# A nanobody against 4a-hydroxytetrahydrobiopterin dehydratase

The target, 4a-hydroxytetrahydrobiopterin dehydratase from Nitrobacteraceae (possibly one domain of it): MAFEALFAKDLAKDLDKTPASLDELRTRVFYALQRHPLCRQVEFDIVSTPRTRRTNWTVSLHSVQPGALWTAHEIVADIQEAYELAAAA

The starting nanobody binder: EVQLVESGGGLVQAGESLRLSCAASGSIFSIYNMGWYRQPPGKQREGVAAIFFDETIKYAESVKGRFAISKANAKNTVYLQMNSLRPEDTAVYYCKVKRRGQTYWGQGTQVTVSS

Backbone model:
């Protein structure tokens, strides 16, 4: 099996995320949290991180009721798998 | 397709320990979102411990300090070390794996803690 073909397939898989602006990520996280009754009062900030293998952004969660923390992390993780923070144009 | 193989459940006395394992197979790609859930008798399934996509680890409050989740990335395997077990930890424990929007559940393993 050609090294380049396997490497390209793995790289494309790891880079298979949709680029999104800061405002788009904020909107997606906000509405995803709003859909879950336990998370409607959660406040957050989008925080960029040094690029790693998995994600270049995360959230800082505020005003999280104890029962909502697990669900909020699940929601954010799903978005992190699908979207990455785009560089400024 | 991802297939999950669970092991490590059983019957133990209160205060004892168990270690659960869940190996994901059938994919040549790494899996990063893995966790453990449990369903106590007559109750809804609840989260126990998870390693999320950004490597954040979370525990249910009822198990903090007693349970430890870990994974071996090279083996696509997640572990749950369960210490100081209590009768209320009795449940069917399920492995969950999430990859590219798809959720996979194991068949479950029974953990029973007698007083």
């Amino acid at each position: 099996m050609a090294f380049e073909a396997l490497f390209a397939k793995d790289l494309a898989k790891d880079l298979d995320k949709t680029p999104a602006s800061l405002d788009e990520l904020r909107t997606r996280v906000f509405y995803a949290l709003q859909r879950h009754p336990l998370c409607r009062q959660v406040e957050f900030d989008i925080v960029s991180t040094p690029r790693t293998r998995r994600t270049n952004w995360t959230v800082s969660l505020h005003s999280v009721q104890p029962g909502a923390l697990w669900t909020a992390h699940e929601i954010v993780a799903d978005i992190q798998e699908a979207y990455e923070l785009a560089a400024a144009a | 397709e991802v297939q999950l193989v669970e092991s490590g459940g059983g019957l133990v006395q209160a205060g004892e320990s168990l270690r659960l394992s869940c190996a994901a197979s059938g994919s040549i790609f790494s899996i990063y979102n893995m966790g453990w859930y449990r369903q106590p008798p007559g109750k809804q399934r609840e989260g126990v411990a998870a390693i999320f996509f950004d490597e954040t680890i979370k525990y249910a409050e009822s198990v903090k300090g007693r349970f430890a989740i870990s994974k071996a990335n090279a083996k696509n395997t997640v572990y749950l070390q369960m210490n100081s077990l209590r009768p209320e930890d009795t449940a069917v424990y399920y492995c969950k794996v999430k990859r590219r929007g798809q959720t996979y559940w194991g068949q479950g393993t029974q953990v029973t803690v007698s007083s």

The site centers on a target helix that runs from nonpolar L69 and W70, past H73 and A77, to Q80 and E81, with acidic E74 and D78 along the way. Nearby lie a loop carrying R53, R54 and T55, a strand carrying T58, and a helix near the target's N-terminus.

All structures and binding effects here are computed predictions, not laboratory measurements. Numbering is sequential along each chain, not by an antibody scheme. Each candidate is compared with the parent sequence, the best design up to that point.

## The three binding loops

Binder R100, in CDR3, hydrogen-bonds through its backbone to target E81. What does R to S at position 100 do to target engagement?

Probably little, and the parent sequence stays. The pose shifts, S100 only grazes target E74, and binder Y32 leaves target R54. The arginine side chain appears dispensable.

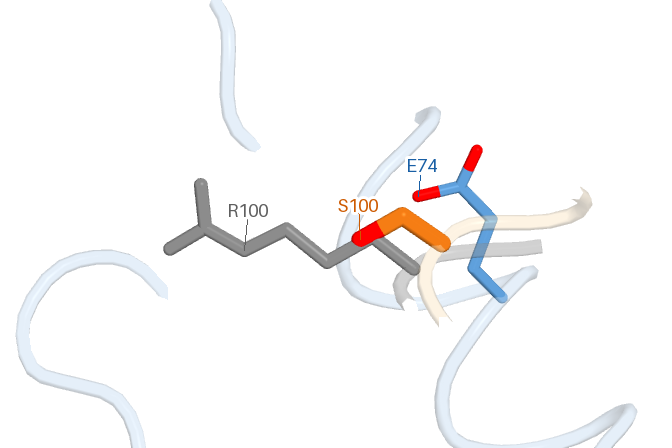
R to S at position 100 near target E74, with the old binder laid onto the new pose, the old side chain gray, the new one orange and target residues blue. Here and below, any dashes link polar atoms that lie close in one sampled model; a bond that most other predictions lack is treated as absent in the text.

Binder K58, in CDR2, lies against target L69, W70 and H73. Is binding lower or higher after K to L at position 58?

Higher, by prediction, and this candidate becomes the parent sequence. L58 touches the same three residues. Leucine probably suits this largely nonpolar patch because it covers it without bringing a charge.

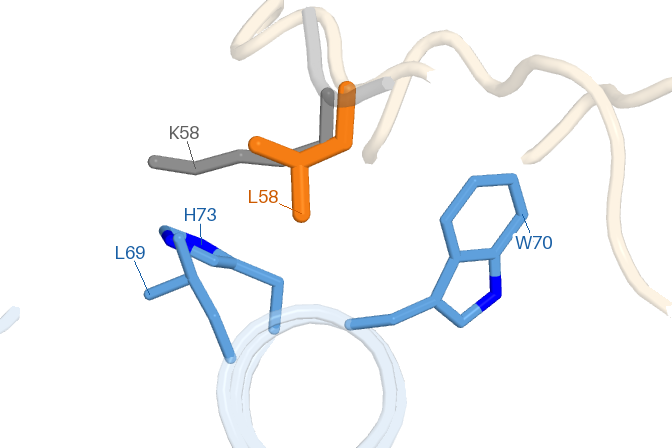
K to L at position 58, with target L69, W70 and H73.

In CDR1, binder S30 brushes target R54 and binder Y32 rests against it. Are S to R at position 30 and Y to S at position 32 likely to strengthen binding?

Yes, likely, and both are carried forward. Each new residue makes only faint contact with target R54, but the backbone of binder I31 gains a hydrogen bond to it. A smaller residue at 32 may let the loop settle closer, though neither substitution can be credited alone.

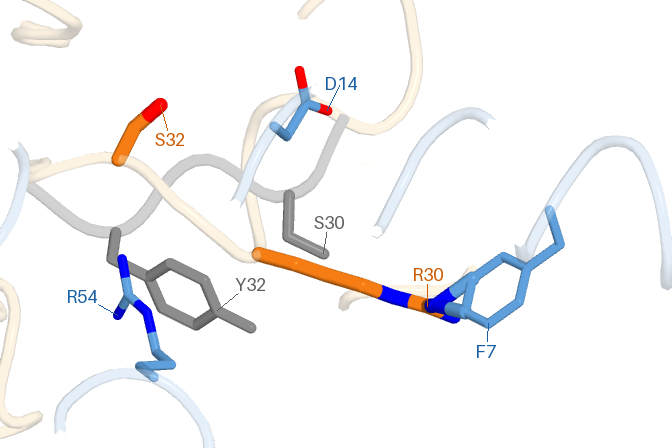
S to R at position 30 and Y to S at position 32, with target F7, D14 and R54.

## CDR2 and its neighbors

Binder F53 touches target K17, R54, T55, A77, Q80 and E81, and its backbone hydrogen-bonds to R54. How does F to L at position 53 rate for binding?

Neutral, most likely, so it is set aside. L53 keeps only target Q80 and E81. Binder I31 loses its bond to target R54, and binder F52 leaves target A77. The contacts do not explain why these losses cost so little.

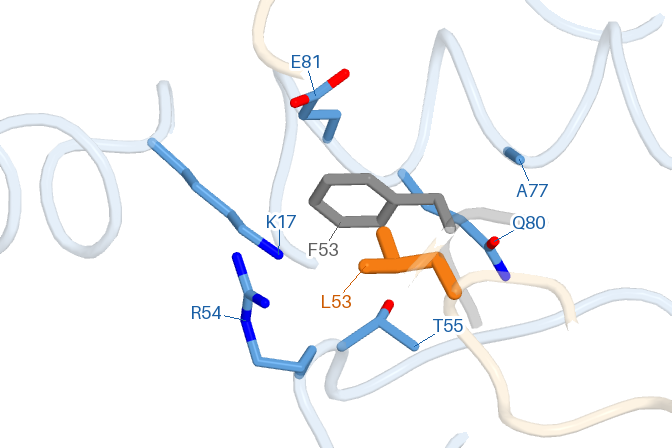
F to L at position 53, with target K17, R54, T55, A77, Q80 and E81.

Binder F52 lies along target W70, H73, E74 and A77, while binder D54 hydrogen-bonds to target T58 and touches Q80. What follows from F to Q at position 52 with D to L at position 54?

Probably much weaker engagement, and the parent sequence stands. The candidate has no reliable modelled placement on the target. Losing an aromatic surface or a hydrogen-bonding carboxylate could each be responsible.

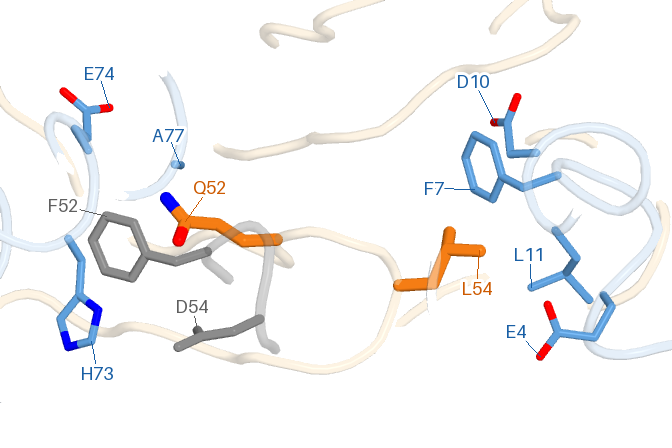
F to Q at position 52 and D to L at position 54, with target E4, F7, D10, L11, H73, E74 and A77.

Binder N33, in CDR1, just reaches target A77, and binder D54 has its bond to target T58. Is binding lower or higher after N to I at position 33 and D to E at position 54?

Far lower, by prediction, so neither is kept. I33 meets target E74 and A77, and the backbone of binder G101 bonds to target E81. But E54 gives up target T58 and only skims R54, while binder F52, F53 and T56 each lose a contact. Glutamate may be too long for the bond to T58, or isoleucine may sit poorly beside an acid.

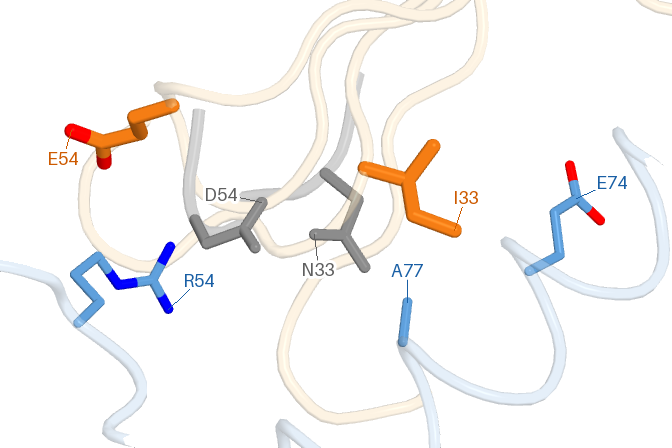
N to I at position 33 and D to E at position 54, with the old binder laid onto the new pose, near target R54, E74 and A77.

Binder F53 still spans the target's R54 loop and the helix around Q80. Is F to M at position 53 likely to strengthen binding?

No, it is probably neutral, and the parent sequence is unchanged. M53 retains target R54, T55, Q80 and E81. Binder F52 leaves target A77, and binder R100 comes against the like-charged target K13. As with leucine, a nonpolar chain seems able to stand in for the ring.

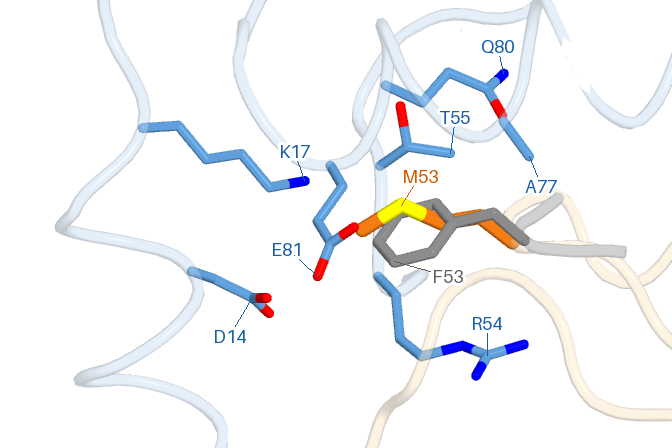
F to M at position 53, with target D14, K17, R54, T55, A77, Q80 and E81.

Binder Y59, at the end of CDR2, hardly reaches target W70. How does Y to M at position 59 rate?

Harmful, most likely, and it is dropped. M59 makes the same marginal contact, so the interface offers no explanation. The tyrosine may support the nanobody's own structure.

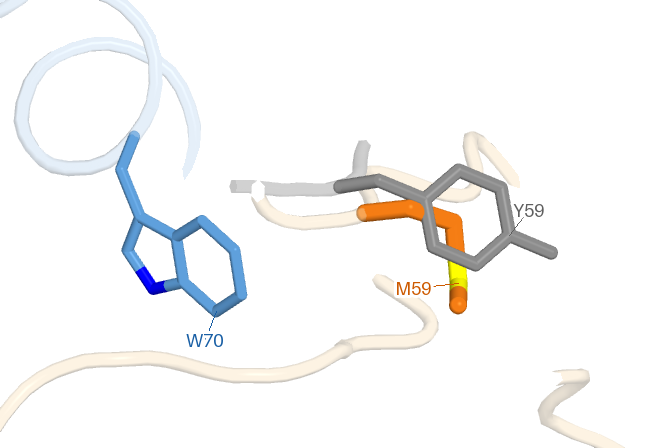
Y to M at position 59, with target W70.

Binder I31, in CDR1, bonds through its backbone to target R54, and binder F52 covers the helix from target W70 to A77. What do I to W at position 31 and F to Y at position 52 do to engagement?

They probably weaken it greatly, and both are discarded. No dependable pose emerges. Tyrosine's added hydroxyl may find no room against the helix, although the bulky tryptophan could also contribute.

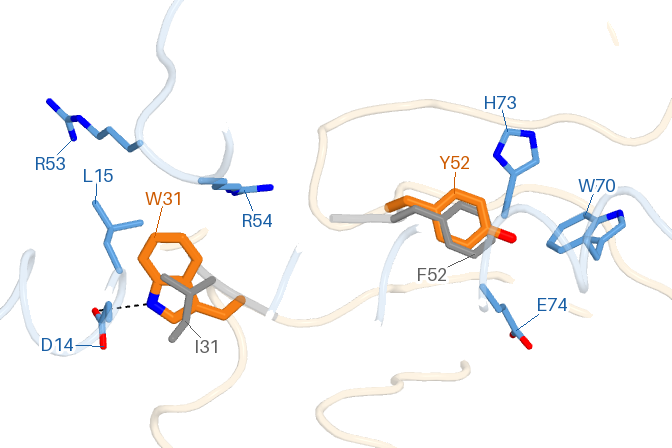
I to W at position 31 and F to Y at position 52, with target D14, L15, R53, R54, W70, H73 and E74.

## CDR3 and the acidic side of the helix

Binder R100 still makes its backbone bond to target E81. Is binding lower or higher after R to K at position 100?

Neither; it is predicted to be essentially the same, and arginine stays. K100 keeps the bond, as expected of a contact that uses no side chain. Binder F52 trades its contact with target A77 for a backbone bond to target R54.

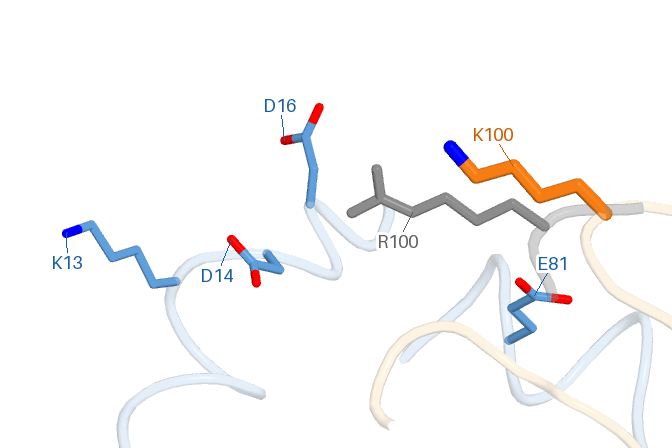
R to K at position 100, with target K13, D14, D16 and E81.

Binder K98 forms a salt bridge with target D78, and binder F53 has its broad contact from target K17 to E81. Are F to L at position 53 and K to R at position 98 likely to strengthen binding?

Yes, likely, and the pair enters the parent sequence. L53 touches target R54, T55, Q80 and E81, while R98 keeps the salt bridge and also reaches target E74. Binder S32 gains target A77, though binder Y37 loses hydrogen bonds to target W70 and E74, and binder F52 leaves W70. Since the leucine alone is neutral, the gain probably comes from arginine's longer reach or from the combination.

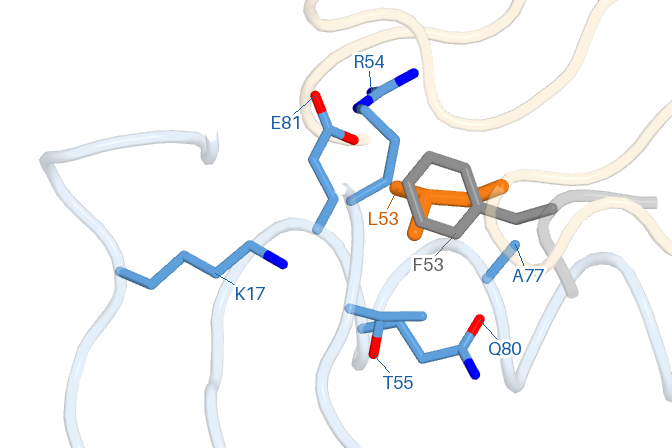
F to L at position 53, with target K17, R54, T55, A77, Q80 and E81.

Binder R98 now touches both target E74 and D78, and binder I31 holds its backbone bond to target R54. How do I to W at position 31 and R to K at position 98 rate together?

Neutral, most likely, leaving the parent sequence in place. W31 scarcely meets target R54, and K98 keeps the salt bridge to target D78 but loses E74. Either positive residue seems workable at 98, although tryptophan could be masking a cost. Its tolerance here also points suspicion at tyrosine in the earlier pairing of W31 with Y52.

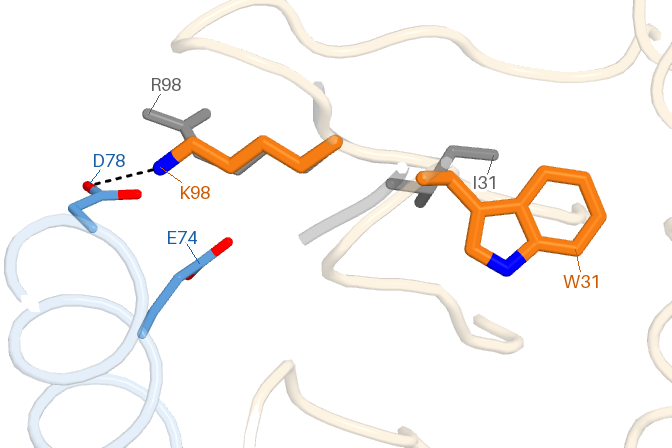
I to W at position 31 and R to K at position 98, with the old binder laid onto the new pose, near target E74 and D78.

## Along the helix and the R54 loop

Binder T56, in CDR2, rests on target H73. What does T to L at position 56 do to engagement?

It probably weakens it, so threonine remains. L56 still touches target H73, and the contacts give no clear cause. A small polar residue may suit the loop's shape better.

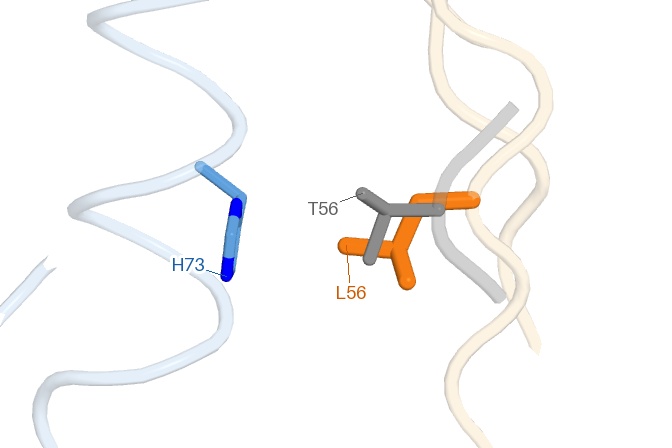
T to L at position 56, with target H73.

Binder D54 hydrogen-bonds to target T58, and binder Y59 sits at the fringe of target W70. Is binding lower or higher after D to E at position 54 and Y to R at position 59?

Far lower, by prediction, and neither is adopted. E54 swaps target T58 for a salt bridge with target R54, while R59 stays marginal. The pose shifts: binder S32 bonds to target R54 but leaves A77, binder R30 approaches the like-charged R54, and binder L53 loses target T55 and E81. The new salt bridge apparently cannot offset the disruption, which either substitution might cause.

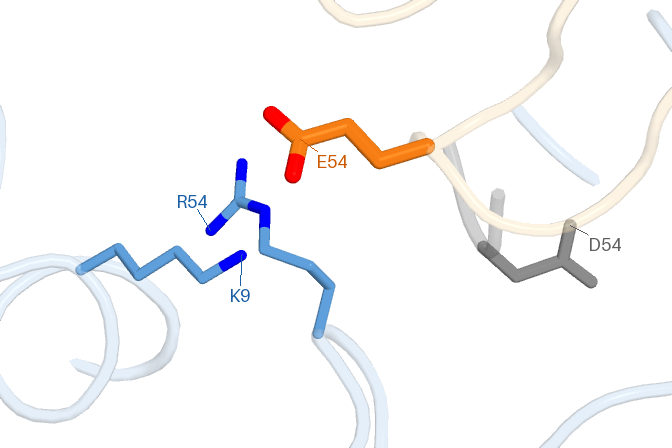
D to E at position 54, with the old binder laid onto the new pose, near target K9 and R54.

Binder R98 lies against target E74 and pairs with D78. Is R to F at position 98 likely to strengthen binding?

No, it probably weakens it sharply, and arginine is retained. F98 touches only target E74, and the salt bridge is gone. The pose shifts, costing binder S32 and L53 contacts while binder I31, Y37 and D54 gain others. Unlike lysine or arginine, the ring offers these acids no countercharge, the likely reason for the loss.

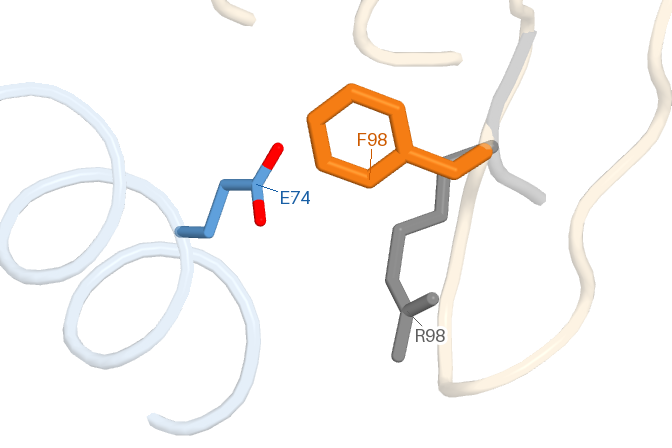
R to F at position 98, with the old binder laid onto the new pose, near target E74.

Binder I31 meets target R54 through a backbone hydrogen bond. How does I to F at position 31 rate?

Beneficial, most likely, and this candidate becomes the parent sequence. F31 preserves the bond, and binder N33 gains a hydrogen bond to target E74. The effect may be indirect, with phenylalanine positioning CDR1 in a way the larger tryptophan does not.

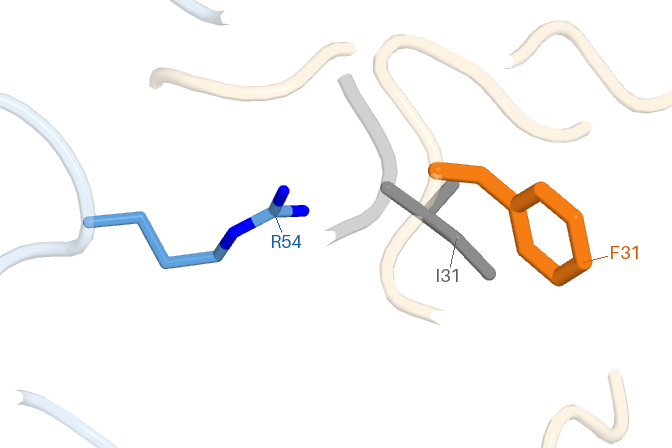
I to F at position 31, with target R54.

Binder L58 covers target L69, W70 and H73. What does L to V at position 58 do to engagement?

It probably weakens it greatly, so leucine stays. V58 touches the same residues and binder D54 gains a bond to target Q80, but binder S32 loses target D78 and E81, and binder N33 loses E74. The shorter valine may seat the nanobody differently, suggesting that shape matters here as well as nonpolar character.

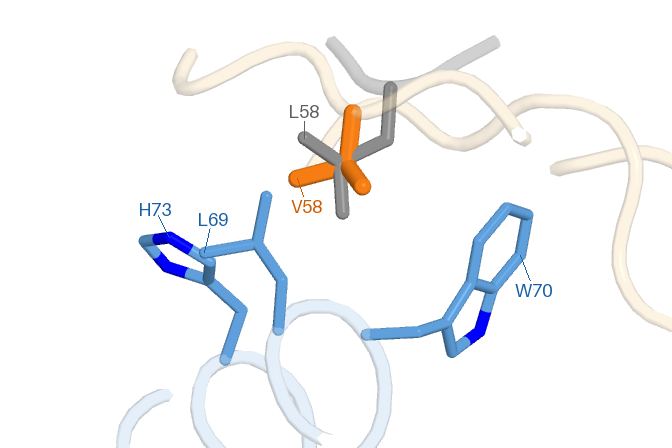
L to V at position 58, with target L69, W70 and H73.

## The whole interface

The best design is the candidate that introduces F31: EVQLVESGGGLVQAGESLRLSCAASGSIFRFSNMGWYRQPPGKQREGVAAIFLDETILYAESVKGRFAISKANAKNTVYLQMNSLRPEDTAVYYCKVRRRGQTYWGQGTQVTVSS

It differs from the start at binder R30, F31, S32, L53, L58 and R98. Its modelled interface is confident, and its predicted binding is far better than that of the starting nanobody.

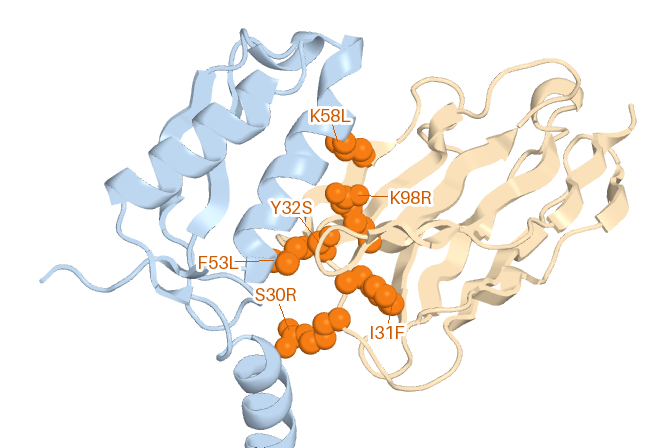
The final complex, with the target pale blue, the binder pale orange and side chains that differ from the start as orange spheres.

The predictions favor nonpolar cover for the start of the target helix. Leucine at binder 58 does better than lysine or valine against target L69, W70 and H73, with binder Y37 and A50 also on W70 and F52 on H73 and E74. Binder 53 accepts phenylalanine, leucine or methionine near target Q80 and E81.

The target's acids favor positive or hydrogen-bonding partners. Binder K96 and N33 meet target E74, binder R98 and S32 meet D78, and binder R30 pairs with D14 on the N-terminal helix. Binder E55 supplies the opposite charge for target R53, and the short D54 bonds to target T58. Binder 31 and 100 bond through their backbones, with phenylalanine favored at 31 and some latitude at 100.

The predictions argue against phenylalanine at binder 98, valine at 58, leucine at 56 and methionine at 59. Every candidate that replaces binder F52 or D54 also fares far worse, though always alongside a second substitution, so the predictions favor leaving both in place.